The target is a polymerase beta nucleotidyltransferase domain-containing protein from bacteria, and the binder is a nanobody.

Target sequence: MPFGLPPKIIDAIQAYFKQYPEVECVKVYGSRAMGTEKPGSDIDLAIFSNQDKTILVGKILGELEELSTPYLFDVTDYAKIEHPPLKDHIDRVGKIIYKKK

Starting nanobody sequence: QVQLVESGGGLVQAGGSLRLSCAASGYTDSIVVMGWFRQAPGKEREGVAAMTARRGRTLYADSVKGRFTISRDKGKNTVYLQMDSLKPEDTATYYCAAQARGSTELTFDHWGQGTQVTVSS

Predicted complex (target, then binder):
């Protein structure tokens, strides 16, 4: 299973992001990207957008929580990361879960 | 329709504290996130903090982490912004914002009228 997630969870995440044209791609990072996840591990998402939208992350997180899943999400706007270790981590291990067609 | 009313702004000395409140009314069951933005004269509006409605997850701008805390009244449509260790740079009009379920934009649809926070040196 990709990212240690059921296919229907992956499908729901992809369907959620498909409704927003400003999102170019979304990468999973953290334990689920490295294959070290536990069943209860968070879903860590980095959002790649070509638009400068303030606090976009809060809306995405709130709407993802409305999905009927047992998982906790963490959401980061890649363009706004100012913490070099986090950015390096995402660059090294990040794997695409959604890409705009 | 959602209405947002901010309160709690004022004048405070650097190093001081203020607590802002934002009361939401109307069709509040549809709200999925509430947050705080601020805008200083001549600057762009910037996000400060947000809280998700379902799980109460919080997000903060790096410039306020460790100093500001967003919270909410349990079972109520009121969010708070506790602002500690205030700096002159925090001087701005602070706006409450909310996003309702079913919006097609990746921005907030509902905004309060704002409350002024002035931090003197």
């Amino acid at each position: 299973m990709p990212f240690g997630l059921p296919p229907k969870i992956i499908d729901a995440i992809q369907a959620y992001f498909k409704q927003y044209p400003e999102v170019e791609c979304v990468k999973v990072y953290g334990s689920r990207a490295m294959g070290t996840e536990k069943p209860g591990s968070d879903i860590d998402l980095a959002i790649f957008s070509n638009q400068d939208k303030t606090i976009l992350v809060g809306k995405i997180l709130g709407e993802l929580e409305e999905l009927s899943t047992p998982y906790l999400f963490d959401v980061t706007d890649y363009a706004k990361i100012e913490h070099p270790p986090l950015k390096d981590h995402i660059d090294r291990v990040g794997k695409i879960i959604y890409k705009k067609k | 329709q959602v209405q947002l009313v901010e309160s709690g702004g004022g004048l405070v000395q650097a190093g001081g504290s203020l607590r802002l409140s934002c009361a939401a009314s109307g069709y509040t069951d549809s709200i999925v996130v509430m947050g705080w933005f601020r805008q200083a004269p001549g600057k762009e509006r910037e996000g400060v903090a947000a809280m998700t409605a379902r799980r109460g997850r919080t997000l903060y701008a790096d410039s306020v982490k460790g100093r500001f805390t967003i919270s909410r009244d349990k079972g109520k449509n009121t969010v708070y912004l506790q602002m500690d260790s205030l700096k002159p740079e925090d001087t701005a009009t602070y706006y409450c914002a909310a996003q309702a379920r079913g919006s097609t934009e990746l921005t907030f649809d509902h905004w309060g009228q704002g409350t002024q926070v002035t931090v003197s040196s």

Every complex and every effect on binding described here was computed, not measured: a structure prediction model built the complex, and its own confidence in the interface decided how each variant ranked. Residues are numbered sequentially along each chain shown.

The first variant carried two mutations in CDR3 of the nanobody, E105G + F108Y. It ranked higher than the starting sequence and became the new parent sequence. At position 105 the contact that mattered came from the binder's backbone, which hydrogen-bonded to K59 of the target both before and after, so removing the glutamate side chain cost no listed contact. The backbone of the binder's T107 gained a hydrogen bond to K59 as well. At position 108, phenylalanine had packed against the target's I55, while tyrosine packed against L56 and K59. Tyrosine keeps the aromatic ring and adds a polar hydroxyl, which may suit a surface where a lysine lies beside hydrophobic residues. The two changes came together, so neither can be credited alone.

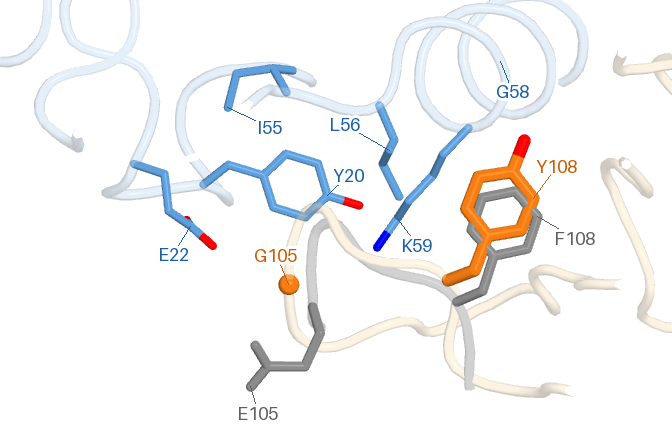
E105G + F108Y in CDR3, with the old side chains in gray, the new ones in orange and target residues including I55, L56 and K59 in blue. Throughout, dashed lines are the polar contacts of just the one model drawn; a bond that most other predictions lack is treated as absent in the text.

Next came V33L, in CDR1. This variant ranked lower, and the parent sequence stayed as it was. The valine had packed on the target's G58; the longer leucine reached both G58 and K59. That local gain came with losses elsewhere: the binder's L59 no longer packed on V57, T107 lost its backbone hydrogen bond to K59, and Y108 let go of K59. One inference is that the bulkier side chain crowded the region around K59, which several binder residues share.

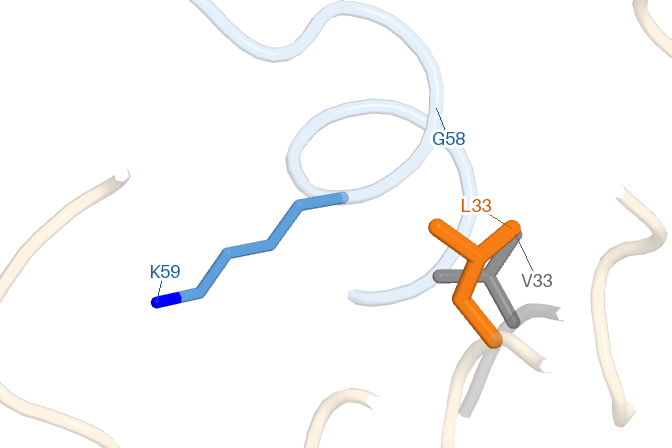
V33L in CDR1, beside target residues G58 and K59.

G105E then put the original glutamate back while leaving Y108 in place. Predicted affinity decreased, so glycine was kept. This variant isolates position 105: with Y108 present, glycine was preferred to glutamate. The backbone hydrogen bond from residue 105 to the target's K59 survived, and the binder's R54 even gained packing on E66, but T107 again lost its backbone bond to K59. The glutamate side chain made no listed contact of its own, so it probably added bulk and charge without a return.

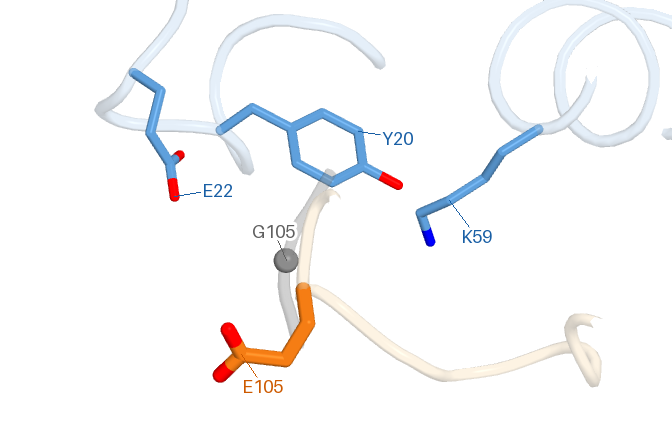
G105E in CDR3, with target residues Y20, E22 and K59.

V33L + D109S paired the CDR1 leucine with a change near the end of CDR3. The pair ranked lower than the parent sequence and was not carried forward. L33 packed on the target's G58, just as valine had, and residue 109 had no steady contact with the target as either aspartate or serine. The visible losses were at other binder positions: V32 came away from G62, L59 from L61, and T107 lost its bond to K59. The contacts do not show how much D109S contributed.

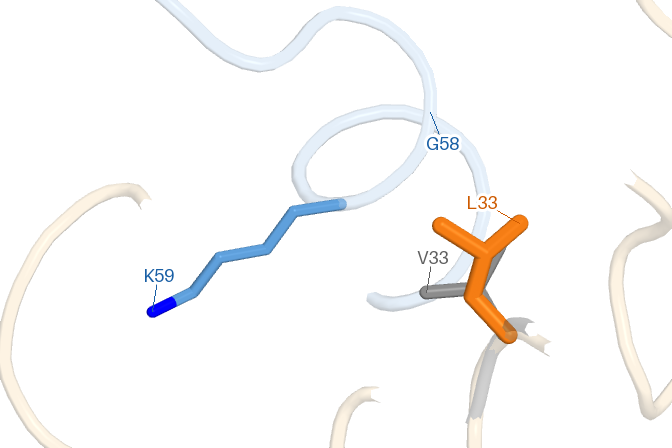
V33L, from the variant that also carried D109S, beside target residues G58 and K59.

The next mutation, R54S, fell in CDR2, and it decreased predicted affinity. The parent sequence was retained. R54 had formed a salt bridge with the target's E66, and its side chain had hydrogen-bonded to the backbone of E65 and packed against that residue. Serine made only light contact with the two glutamates. It is short and uncharged, so the likely reason is simple: it could not replace a long, positively charged side chain facing an acidic patch.

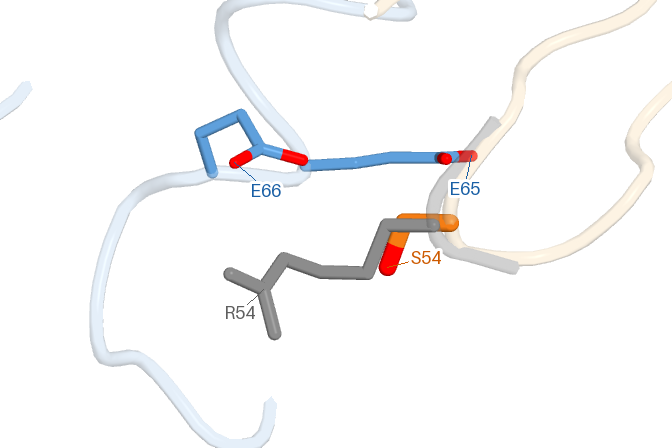
R54S in CDR2, facing target residues E65 and E66.

R57L, also in CDR2, ranked far lower, and the arginine stayed. In the parent sequence, the side chain of R57 hydrogen-bonded to the backbone of the target's F73 and formed a salt bridge with D74. Leucine packed on L61 and E65 instead, and the binder's R54 lost its salt bridge with E66. Hydrophobic packing was evidently a poor trade here, presumably because leucine can neither pair with an acidic residue nor hydrogen-bond through its side chain.

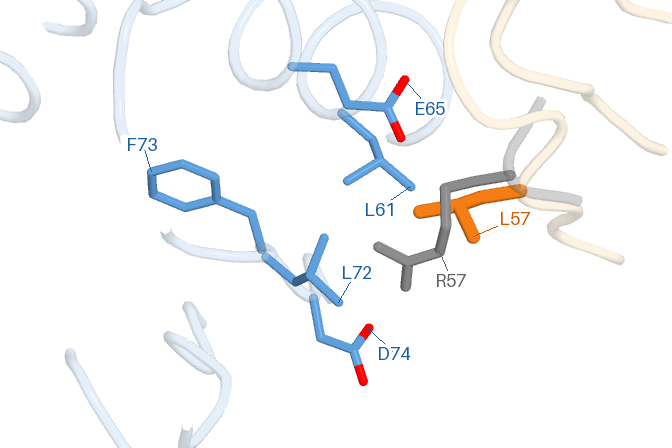
R57L in CDR2, with target residues L61, E65, L72, F73 and D74.

With Q99A, the mutation moved to the start of CDR3. Predicted affinity increased, and the variant became the new parent sequence. Alanine still packed on the target's K59, as glutamine had. Around it, the backbone of the binder's S103 gained a hydrogen bond to K59, and V32 shifted its packing from E66 to E63. Not every change was favorable: R54 kept packing on E66 but lost its salt bridge there. A plausible reading is that the smaller side chain let the loop settle more closely around K59 without giving up the contact at position 99.

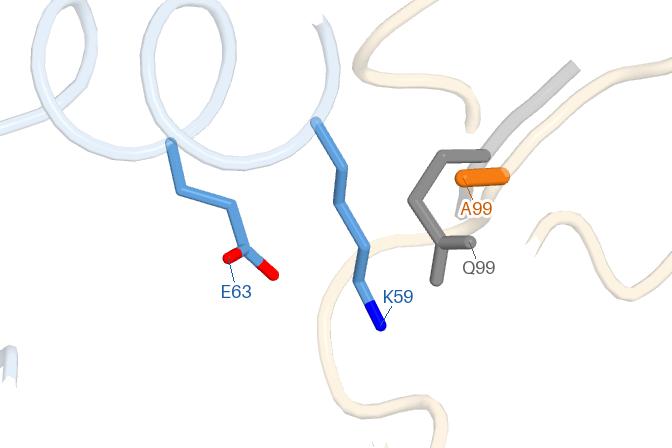
Q99A in CDR3, near target residues K59 and E63.

T52M returned to CDR2. The variant ranked lower and was set aside. T52 had packed on the target's L61, G62 and E65 and hydrogen-bonded to E65. Methionine packed on G58 and L61 but had no hydrogen bond to offer E65. Its neighbors in the binder suffered too: R54 lost its side-chain bond to the backbone of E65, and R55 lost its backbone bond to the same residue. A few new contacts appeared, including a backbone bond from A100 to K59, but they did not make up the difference. A small polar side chain probably suits this spot better than a longer, greasy one.

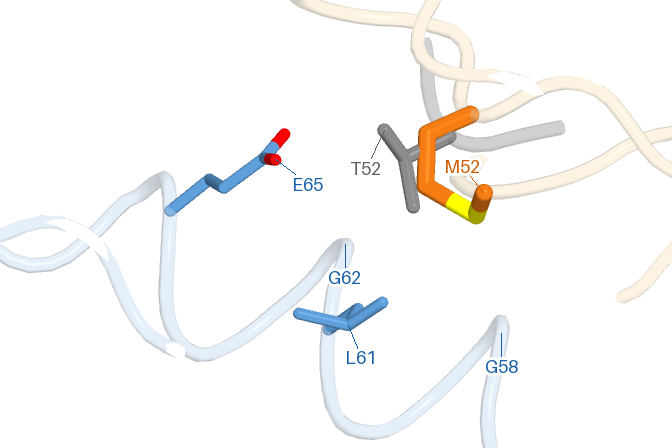
T52M in CDR2, with target residues G58, L61, G62 and E65.

L59A trimmed a hydrophobic side chain in CDR2. Predicted affinity decreased, and leucine was kept. L59 had touched the target's I55, V57, G58, L61 and V75, each only lightly; alanine kept just a faint contact with V57. T107 and Y108 of the binder regained contacts with K59, yet the variant still lost ground. Many weak hydrophobic touches may add up to something that alanine is too small to supply.

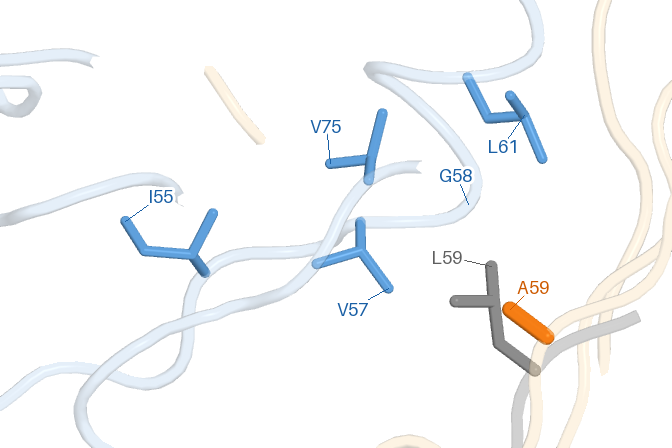
L59A in CDR2, among target residues I55, V57, G58, L61 and V75.

V32T + T107K changed one residue in CDR1 and one in CDR3. The pair ranked level with the parent sequence, which was retained. V32 had packed on the target's G62 and E63, whereas T32 packed on E66. The backbone of K107 gained a hydrogen bond to K59, but the backbone of S103 lost its own. The exchange looks roughly even, though opposing effects of the two mutations could also be hidden in it.

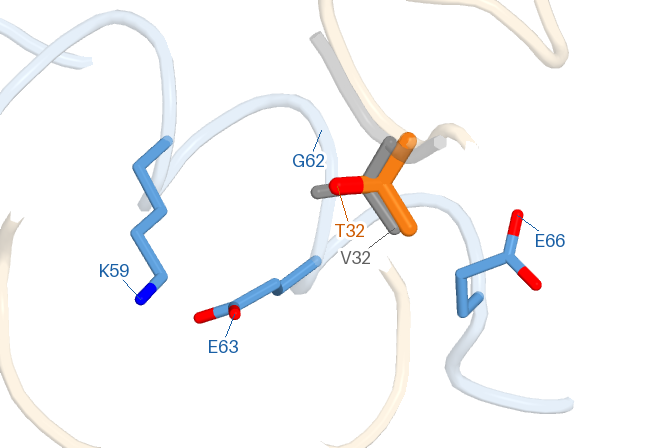
V32T, from the variant that also carried T107K, with target residues K59, G62, E63 and E66.

T107V tested CDR3 position 107 alone, and predicted affinity was essentially unchanged. The parent sequence kept its threonine. That side chain had only grazed the target's L56 and K59, and valine, similar in size, only grazed K59. With so little contact at stake, the swap from polar to hydrophobic had little to act on.

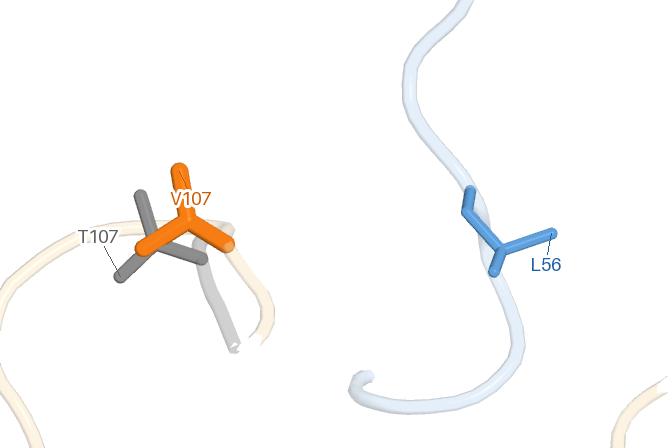
T107V in CDR3, near target residue L56.

A50F placed a large aromatic ring in CDR2. It ranked about the same as its parent sequence and was not adopted. A50 had lightly touched the target's I55, and F50 found no steady contact at all. Elsewhere, the binder's L59 gained packing on V57 and L61 while F37 lost I55. Extra hydrophobic surface offers little if it does not meet the target.

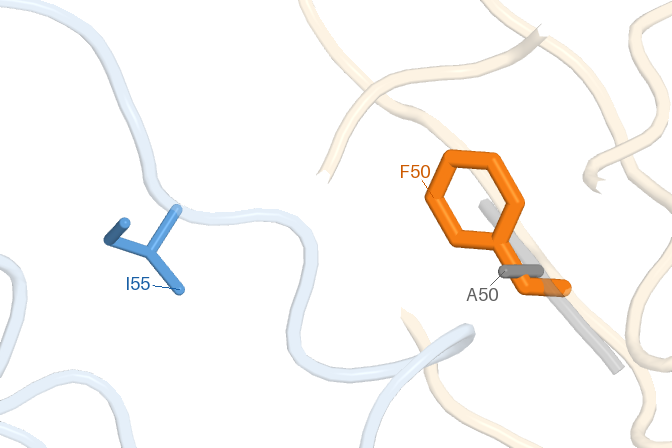
A50F in CDR2, near target residue I55.

A100Y brought an aromatic residue into CDR3, again with no real change in rank, so alanine remained. Y100 hydrogen-bonded to the target's K59, but through its backbone, which alanine can also supply. The shifts at L59 and F37 were the same as those seen with A50F, a sign that such distant rearrangements may not be specific to the mutation.

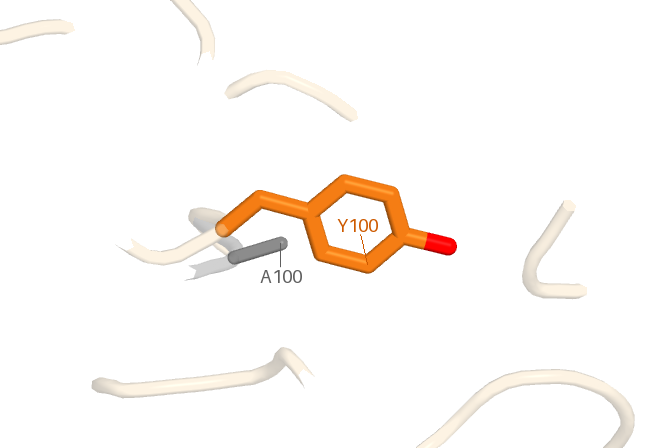
A100Y in CDR3, with no target residue close enough to be drawn.

V33L was then tried once more, now with A99 in the parent sequence. This time it ranked higher and was carried forward. L33 packed on the target's L56 and G58, where valine had packed on G58 and K59. The binder's L106 gained packing on I55 and a backbone-to-backbone hydrogen bond with L56, and the backbone of A100 bonded to K59. Q99A was the only difference between this background and that of the first V33L variant, so the value of leucine depended on its surroundings. Perhaps the smaller alanine left room for it.

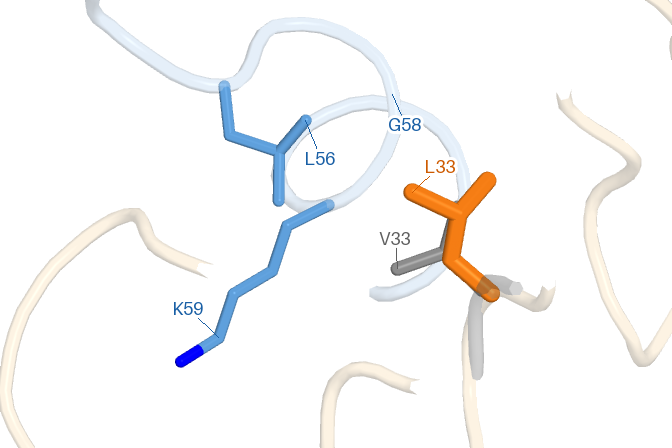
V33L in the background with A99, beside target residues L56, G58 and K59.

L106Q + D109H altered two CDR3 positions. The variant ranked lower, and the parent sequence stood. L106 had packed on the target's Y20, E22, I55 and I60, with backbone hydrogen bonds to E22 and L56. Q106 lost Y20 and both backbone bonds, gaining a side-chain bond to the backbone of L56. Residue 109 only grazed K59 before and after. The contacts therefore point toward position 106, where a polar side chain probably suits the hydrophobic surroundings less well, but the pair was not separated.

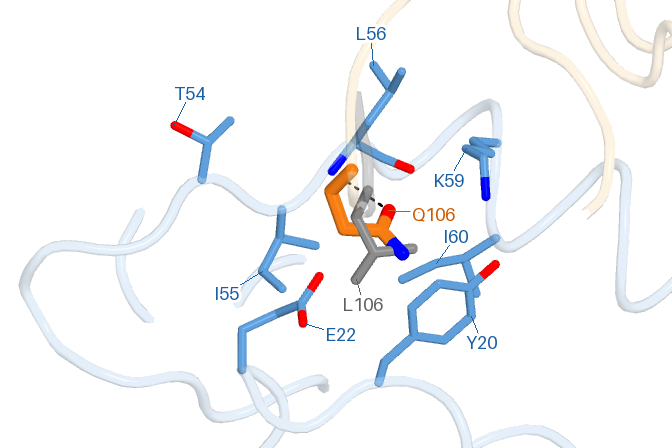
L106Q, from the variant that also carried D109H, with target residues including Y20, E22, I55, L56 and I60.

Y108S removed the aromatic ring in CDR3, and predicted affinity held steady. Tyrosine was retained. Y108 had packed on the target's L56, which S108 barely reached. In partial exchange, the binder's D109 formed a salt bridge with K59 and L106 packed on K59, which may have offset the lost ring.

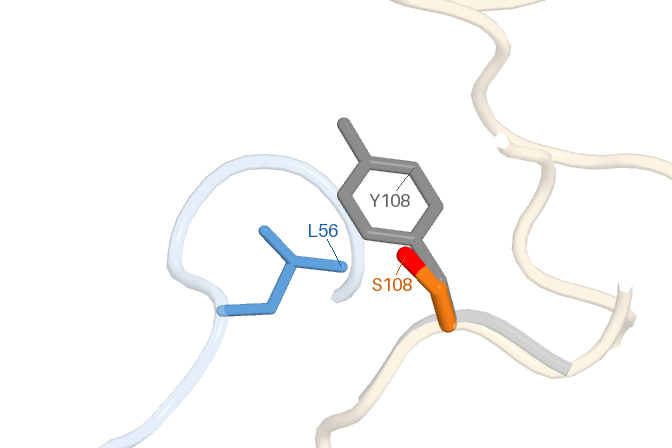
Y108S in CDR3, near target residue L56.

G102K + L106W enlarged two CDR3 side chains. The variant ranked far lower and was dropped. At position 102, the backbone hydrogen bond to the target's E63 persisted. W106 packed on Y20, V23, L56, K59 and I60 and hydrogen-bonded to Y16, yet the backbone bonds from position 106 to E22 and L56 disappeared. R54 also lost its bond to the backbone of E65. More contact at one side chain did not compensate, possibly because tryptophan was too large for the loop to keep its place. The share due to G102K is unknown.

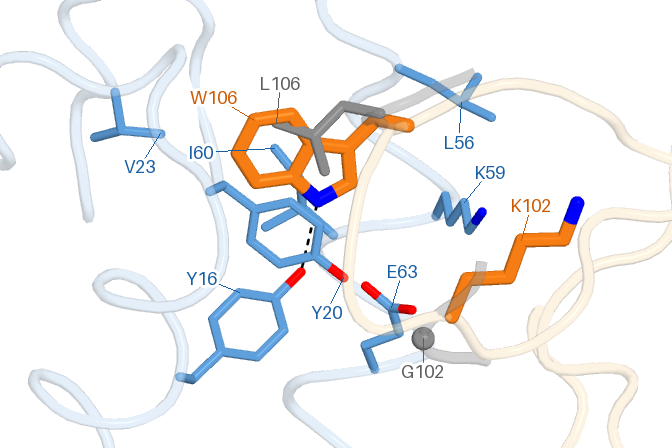
G102K + L106W in CDR3, with target residues including Y16, Y20, L56, K59 and E63.

The best design overall was therefore the parent sequence that carried V33L, Q99A, E105G and F108Y, and it ranked far higher than the starting nanobody.

Final nanobody sequence: QVQLVESGGGLVQAGGSLRLSCAASGYTDSIVLMGWFRQAPGKEREGVAAMTARRGRTLYADSVKGRFTISRDKGKNTVYLQMDSLKPEDTATYYCAAAARGSTGLTYDHWGQGTQVTVSS

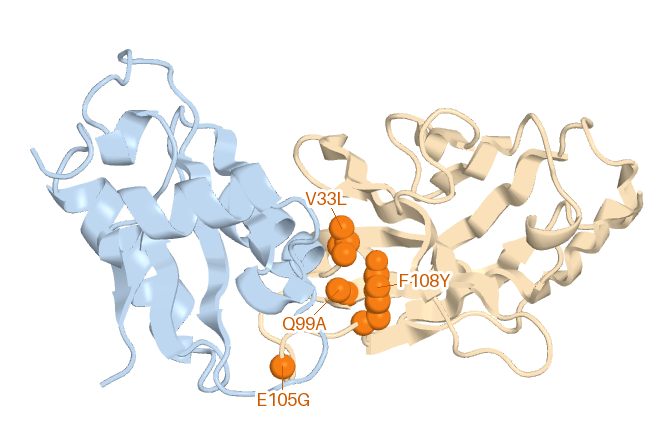
The whole final complex, with the target in pale blue, the nanobody in pale orange and the side chains that differ from the start as orange spheres.

The predictions favor a binder that meets this target with three kinds of side chain. In CDR2, positive charge should face the acidic residues: R54 opposite E65 and E66, and above all R57, whose replacement by leucine was among the costliest changes. Between them, T52 is best kept small and able to hydrogen-bond to E65. Hydrophobic side chains of the right size belong at L59, L33 and probably L106, close to target residues such as I55, L56 and L61. The case for L33 holds only alongside A99, and the evidence at 106 comes from paired mutations.

Around the target's K59, CDR3 works largely through its backbone, and small residues serve it well: alanine at 99 and glycine at 105. Positions 50, 100, 107 and 108 tolerated the single changes tried, so they offer freedom more than affinity. What to avoid is trading away the CDR2 arginines, adding bulk where the backbone does the work, and judging a mutation by its own new contacts alone. A mutation that fails in one background may also deserve another try after a neighbor changes.